The target is an FeS cluster biogenesis domain-containing protein from Gemella.

Target sequence: MKFTFTDSAIEYILKQINKFDEITYDIIIDYADGNSPYNENISGCHCQVYDKYRVLIVSKNDVNIKWSKYDKQVESNLGSVYFPSYYDMMFDKNNVFDYKDFTLNLKSEAGIIADQVQLIIKL

Starting antibody Fv: VH: QVQLVQSGAEVKKPGASVKVSCKGSGYTFTSYVLHWVRQAPGQRLEWIGEITPPRGAAKYNQKFKGRVTLTVDISASTAYMELSSLRSEDTAVYYCARLYKKLLYAIWGQGTLVTVSS VL: DVVMTQSPLSLPVTPGEPASISCRSSQSFPEIIVLLFFNWYLQKPGQSPQLLIYGLSNRASGVPDRFSGSGSGTDFTLKISRVEAEDVGVYYCMQRTFTSATFGQGTKVEIK

Structure prediction before any mutation:
Amino acid sequence: MKFTFTDSAIEYILKQINKFDEITYDIIIDYADGNSPYNENISGCHCQVYDKYRVLIVSKNDVNIKWSKYDKQVESNLGSVYFPSYYDMMFDKNNVFDYKDFTLNLKSEAGIIADQVQLIIKL
Amino acid sequence: QVQLVQSGAEVKKPGASVKVSCKGSGYTFTSYVLHWVRQAPGQRLEWIGEITPPRGAAKYNQKFKGRVTLTVDISASTAYMELSSLRSEDTAVYYCARLYKKLLYAIWGQGTLVTVSS
Amino acid sequence: DVVMTQSPLSLPVTPGEPASISCRSSQSFPEIIVLLFFNWYLQKPGQSPQLLIYGLSNRASGVPDRFSGSGSGTDFTLKISRVEAEDVGVYYCMQRTFTSATFGQGTKVEIK
Repeated sequence: MKFTFTDSAIEYILKQINKFDEITYDIIIDYADGNSPYNENISGCHCQVYDKYRVLIVSKNDVNIKWSKYDKQVESNLGSVYFPSYYDMMFDKNNVFDYKDFTLNLKSEAGIIADQVQLIIKL
Repeated sequence: QVQLVQSGAEVKKPGASVKVSCKGSGYTFTSYVLHWVRQAPGQRLEWIGEITPPRGAAKYNQKFKGRVTLTVDISASTAYMELSSLRSEDTAVYYCARLYKKLLYAIWGQGTLVTVSS
Repeated sequence: DVVMTQSPLSLPVTPGEPASISCRSSQSFPEIIVLLFFNWYLQKPGQSPQLLIYGLSNRASGVPDRFSGSGSGTDFTLKISRVEAEDVGVYYCMQRTFTSATFGQGTKVEIK
């Protein structure tokens, strides 16, 4: 399983990261459910907290992440990506994050997987 | 007084292994990624890899993958680089260096000369 | 793999005069990658390398303002407005990615 970010996605995400002094991070890619970390940060008036693909940018030593849950690791062109092995069916072989029209989206060789991906930065 | 203090010079024969240590002091060891870089005589600096305490996650330059192992001993605030199957072209000064926020390699160890000769 | 190519490799200078060192990457990177991960280092004789410029153009702590970095695309430049005797050593450019770090060959600066 492979995760790639287009140049526009890299630029968008790194501009958000650049607002922080810390630039050492890991990437979590998941599909939000009741056990997902940082759900409270997306649970304001937004009715889209669950059933969303997410990209989390977290400190490499983040203590609020149960890293044993994110038991698959691959290298991407934006950094190390961690994701749960039980989500293998939620992604294709080649997954591409793109930033277009002010939204982050996810696509594969089969087409669009998600037209809105939530970006969460905890640095 | 943040410091990275490395182990002393080593002389090895071809085919042997070497293990270089890097002790961090004056900071919280588990909060920073440590990098390893080498410099052969008259050559450019060359990145070997990095290791992230406390998880011990390592990344390697593909040139060295299979021959280099990076580890940490958190209780000793010490990182280790072990290079196996040594060749004469592995003769170099080996450095550890620390990332600090946006300041990549702002803190360097003093270097460890490894000489590989028959 | 990315290759960083410096020129010149040897730069004899007269104290008080300006100096300029070029670094060219074999591939282009998004501007934000350069602004985060393009650095210059100085290795004085007998010493470990020291960070000189980070994120393309920012001087590290204690670095005099006679040093400046600039560039775009694949072409990067370090300038010394007035060289002093203490500036001798080997200057390295470096571009990091998320999976690697690549140094240039170095430019040896020495007093004529």

All structures and binding effects described here are computed predictions, not experimental measurements.

Step 1 is L:I33→L in CDR-L1. (H: and L: mark the binder's heavy and light chains, target residues have no prefix, and each chain is numbered sequentially.) The isoleucine rests against L14, on a target helix. This mutation has a neutral influence on predicted binding, so the starting design remains the baseline, the best design so far. Leucine only grazes L14, while L:I32 gains contact with E11 and H:K102 hydrogen-bonds to the F20 backbone. These gains may offset the looser fit.

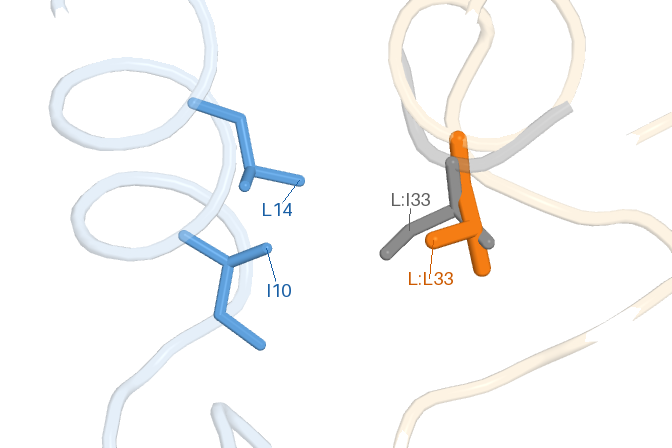
L:I33→L near I10 and L14, with the old side chain in gray, the new one in orange and target residues in blue. These views use one predicted model apiece and draw its polar contacts as dashes; some don't hold up in repeat predictions, and the text doesn't count them.

Step 2 is L:F98→Y in CDR-L3, where phenylalanine lies against L14, Y25, L78 and G79. With this mutation, the binder is expected to track the baseline closely, and phenylalanine stays. Tyrosine keeps L78 and G79 but loses L14 and Y25. Elsewhere, H:E50 gains a salt bridge to K60, L:L36 meets N18, and H:K101 loses its salt bridge to D21. The added hydroxyl seems to redistribute contacts without net benefit.

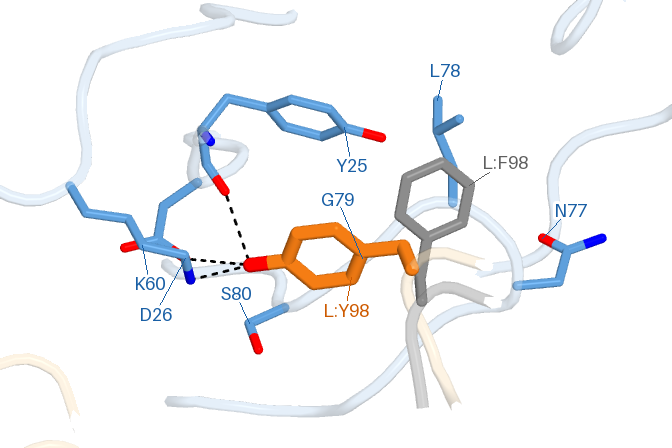
L:F98→Y with target residues including Y25, L78 and G79.

Step 3 is H:R55→Y in CDR-H2. The arginine forms a salt bridge with D26, hydrogen-bonds to Y82 and the K60 backbone, and leans on W67. For predicted binding, the mutation is strongly detrimental, and it is dropped. The variant cannot be placed reliably on the target, so any explanation rests on the old contacts. Tyrosine lacks arginine's charge and its fan of hydrogen-bond donors, and probably cannot sustain this network.

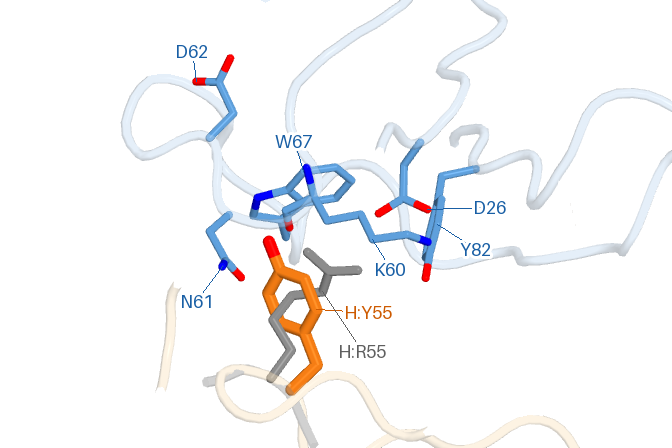
H:R55→Y laid onto the baseline's pose, with D26, K60, W67 and Y82.

Step 4 is L:P30→E in CDR-L1, where proline just brushes D7. The glutamate form is predicted to grip the target less tightly, so the baseline stands. Its bound arrangement is uncertain. A negative charge beside the acidic D7 is a plausible cause.

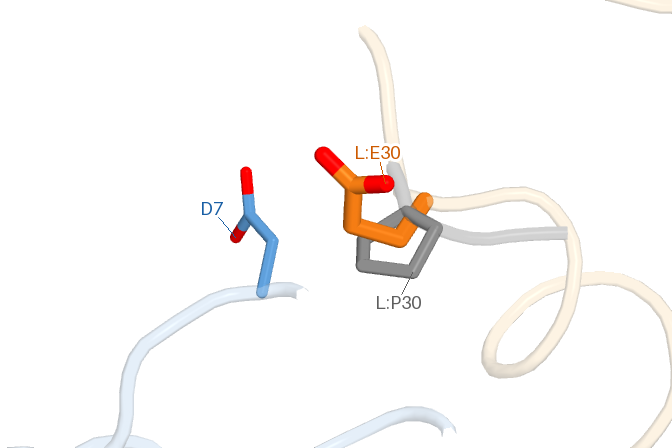
L:P30→E beside the target's D7.

Step 5 is H:T52→V in CDR-H2, where threonine sits against K60. For this variant, the computed strength of binding grows, and it becomes the baseline. Valine touches both K60 and N61. In addition, H:E50 forms a salt bridge with K60, H:K102 makes a backbone-to-backbone hydrogen bond with D21, and L:F98 reaches N77. Valine keeps threonine's branched shape but has a methyl in place of the hydroxyl, which likely suits the hydrocarbon stem of K60. A lysine is charged only at its tip and offers nonpolar surface along its length.

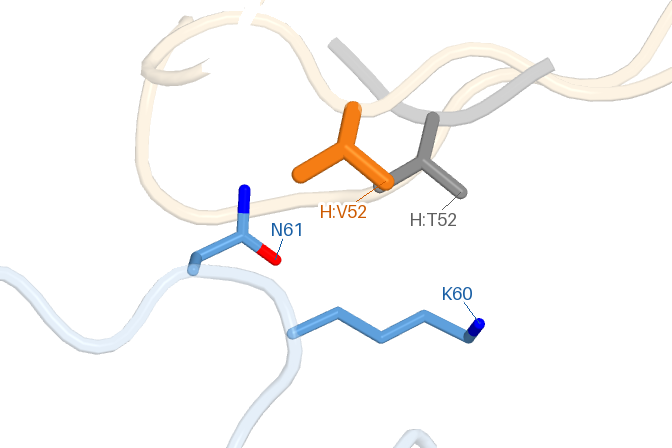
H:T52→V with the target's K60 and N61.

Step 6 is H:V33→H in CDR-H1. This valine also lies against K60. The mutation strongly disfavors modelled binding and is not kept. No dependable picture of the complex emerges, but a larger, more polar ring may crowd K60 where the compact valine fits.

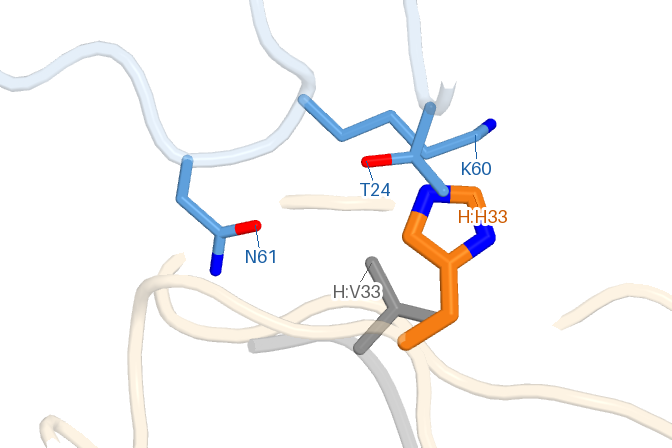
H:V33→H superimposed on the baseline's pose, near T24, K60 and N61.

Step 7 is H:E50→R in CDR-H2, replacing the glutamate that pairs with K60. As long as this mutation is included, the binder is expected to underperform the baseline by a wide margin, so glutamate stays. The new contacts cannot be assigned with confidence. Reversing the charge presumably turns attraction to K60 into repulsion, and the longer side chain may add crowding.

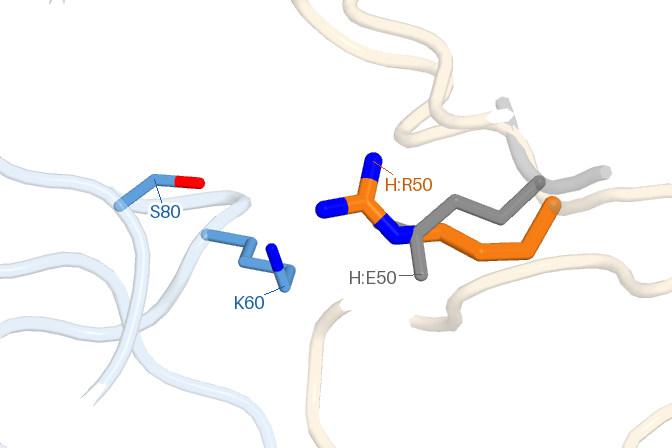
H:E50→R laid onto the baseline's pose, with K60 and S80.

Step 8 is L:L36→I in CDR-L1, where leucine contacts L14 and N18. For predicted binding, the mutation is about neutral, and the baseline is unchanged. Isoleucine keeps both partners and adds I23. The two isomers appear to cover this surface similarly well, which illustrates that an added contact need not improve a design.

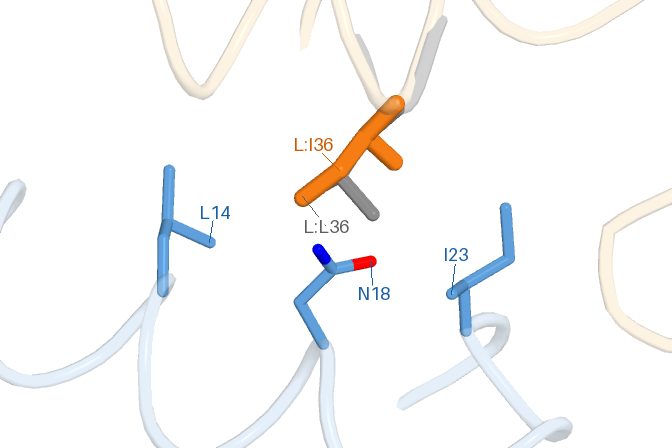
L:L36→I among the target's L14, N18 and I23.

Step 9 is H:K102→V in CDR-H3. The lysine hydrogen-bonds to the N18 side chain and the backbones of N18 and F20. It also lies along D21 and I23, and its own backbone bonds to that of D21. The valine form is predicted to grip the target far less tightly and is set aside. Its placement is unresolved, but a short nonpolar side chain cannot replace lysine's hydrogen-bonding tip, which probably accounts for much of the loss.

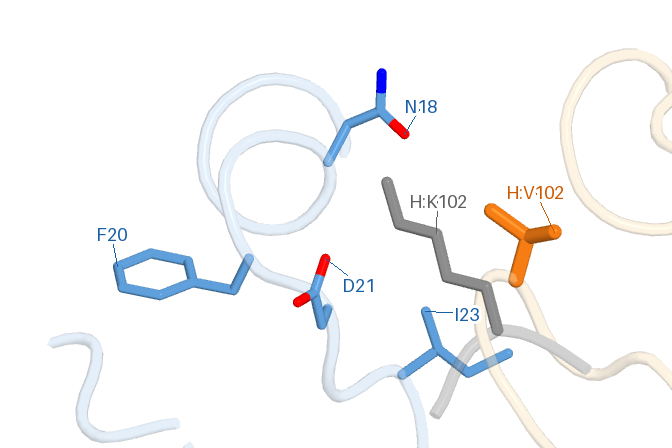
H:K102→V with the target's N18, F20, D21 and I23.

Step 10 is H:Y100→S in CDR-H3, where tyrosine has no consistent contact with the target. For this variant, the computed strength of binding persists, and the baseline keeps its tyrosine. Serine makes only glancing contact with T24. The ring apparently contributes little to the interface, even though its neighbors in the loop touch the target.

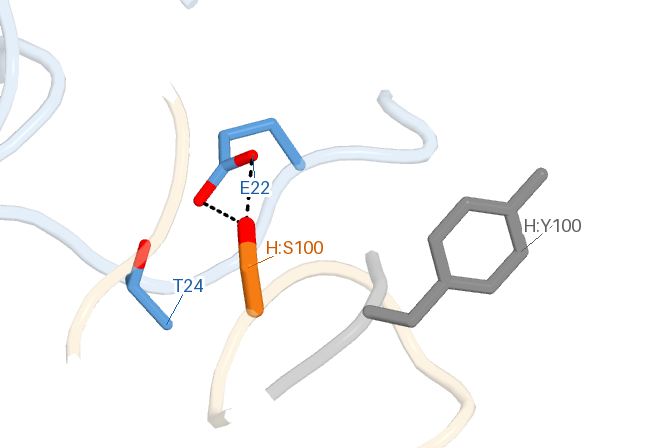
H:Y100→S near the target's E22 and T24.

Step 11 is H:R55→W, at the arginine that engages D26, K60, W67 and Y82. Tryptophan here strongly disfavors predicted binding, and arginine is retained. As with tyrosine, there is no trustworthy bound structure. Either aromatic could in principle lie against W67, so the two results suggest that arginine's charge and hydrogen bonds matter more, or that a rigid ring does not fit.

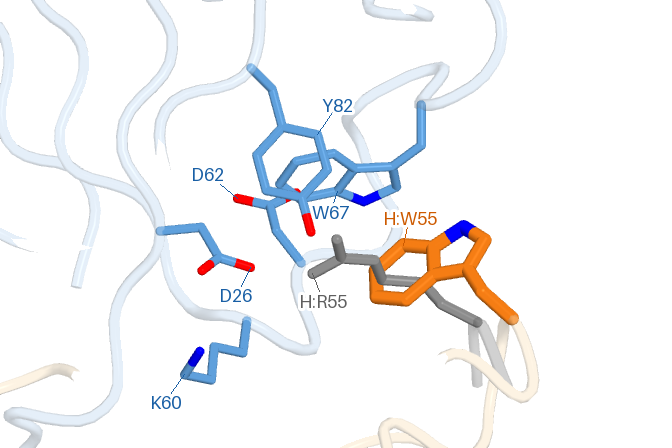
H:R55→W superimposed on the baseline's pose, with D26, K60, W67 and Y82.

Step 12 is H:K59→H in CDR-H2. The lysine forms a salt bridge with E75 and a hydrogen bond with S80, but sits near the like charge of K60. With histidine included, the binder is expected to track the baseline closely, and the mutation is not carried forward. Histidine rests on S80 and hydrogen-bonds to it and to Y82. The E75 salt bridge disappears, as does the backbone bond between H:K102 and D21. The new contacts and reduced repulsion may balance those losses.

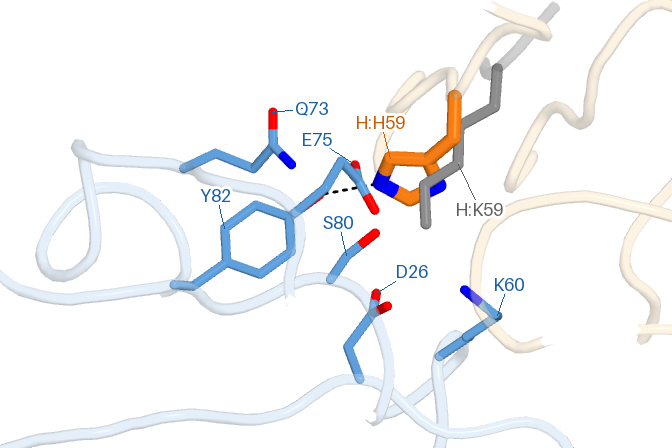
H:K59→H with target residues including K60, E75, S80 and Y82.

Step 13 is L:P30→L. In the current baseline, this proline makes no lasting contact with the target. For predicted binding, the mutation is beneficial, and it joins H:T52→V in the baseline. Leucine reaches D7, I10 and E11 on the target helix. It probably adds nonpolar contact with I10 and the carbon portions of the acidic residues. Glutamate also removes the proline yet fares worse, albeit on an earlier baseline, so the benefit seems to depend on which side chain goes in.

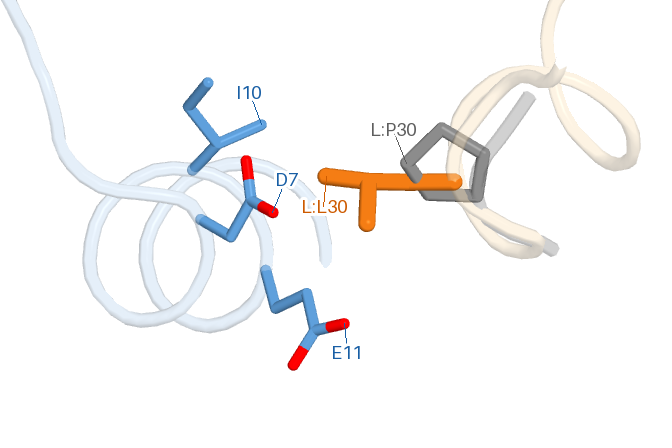
L:P30→L with the target's D7, I10 and E11.

Step 14 is H:K102→T, at the lysine that hydrogen-bonds to N18, F20 and D21 and lies against D21 and I23. The threonine form grips the target less tightly in the prediction, so lysine stays. Threonine merely rests against D21, with the hydrogen bonds and the I23 contact gone. Taken with valine, this suggests that a short side chain cannot do the job even when polar, and that lysine's reach and charged tip matter.

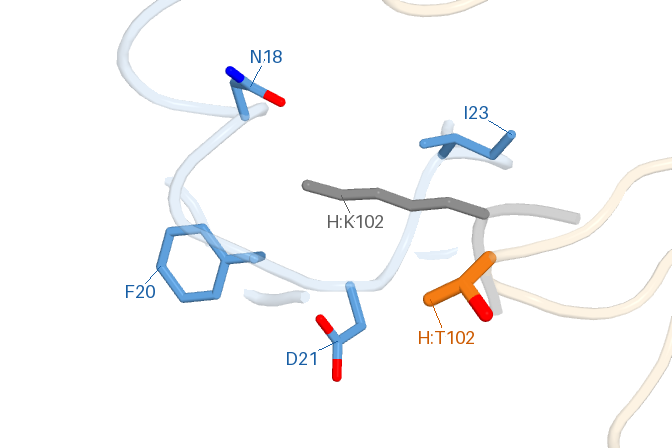
H:K102→T with the target's N18, F20, D21 and I23.

Step 15 is L:R96→F in CDR-L3, where arginine has no persistent partner on the target. For this variant, the modelled strength of binding grows, and the mutation enters the baseline. Phenylalanine has no regular target contact either, although H:E50 now nestles against K60 as well as pairing with its charge. Direct contacts do not explain the gain. An indirect effect on the binder's loops is possible.

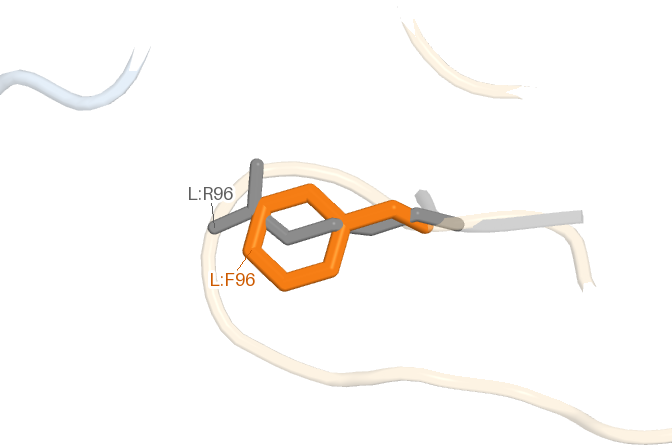
L:R96→F, with no target residue close enough to be drawn.

The best design overall carries H:T52→V, L:P30→L and L:R96→F. It is predicted to bind far better than the start, and its interface is modelled with confidence.

Final sequence: VH: QVQLVQSGAEVKKPGASVKVSCKGSGYTFTSYVLHWVRQAPGQRLEWIGEIVPPRGAAKYNQKFKGRVTLTVDISASTAYMELSSLRSEDTAVYYCARLYKKLLYAIWGQGTLVTVSS VL: DVVMTQSPLSLPVTPGEPASISCRSSQSFLEIIVLLFFNWYLQKPGQSPQLLIYGLSNRASGVPDRFSGSGSGTDFTLKISRVEAEDVGVYYCMQFTFTSATFGQGTKVEIK

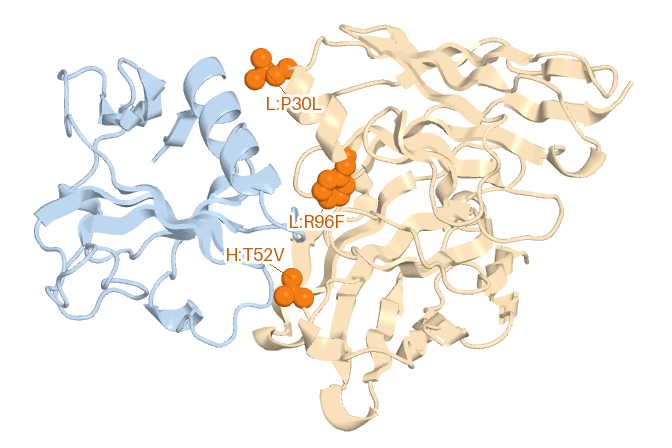
The whole final complex, with the target in pale blue, the binder in pale orange and the side chains that differ from the start as orange spheres.

For this target, the predictions favor a binder that surrounds the K60 and N61 loop with compact nonpolar side chains at H:33 and H:52 and offers K60 a negative charge at H:50. They also favor long basic residues at two polar sites: arginine at H:55 for D26, Y82, W67 and the K60 backbone, and lysine at H:102 for the stretch from N18 to I23.

On the light chain, they favor hydrophobic coverage of the target helix, with leucine at L:30 reaching D7 and I10, and L:I32, L:I33, L:L36 and L:F98 gathered around L14. Phenylalanine is preferred to arginine at L:96, for reasons that remain unclear. Conservative swaps at L:33, L:36 and L:98 are tolerated, as are histidine at H:59 and serine at H:100. The predictions argue against aromatic rings at H:55, short side chains at H:102, histidine at H:33, and like charges placed next to the target's own, whether arginine at H:50 near K60 or glutamate at L:30 near D7.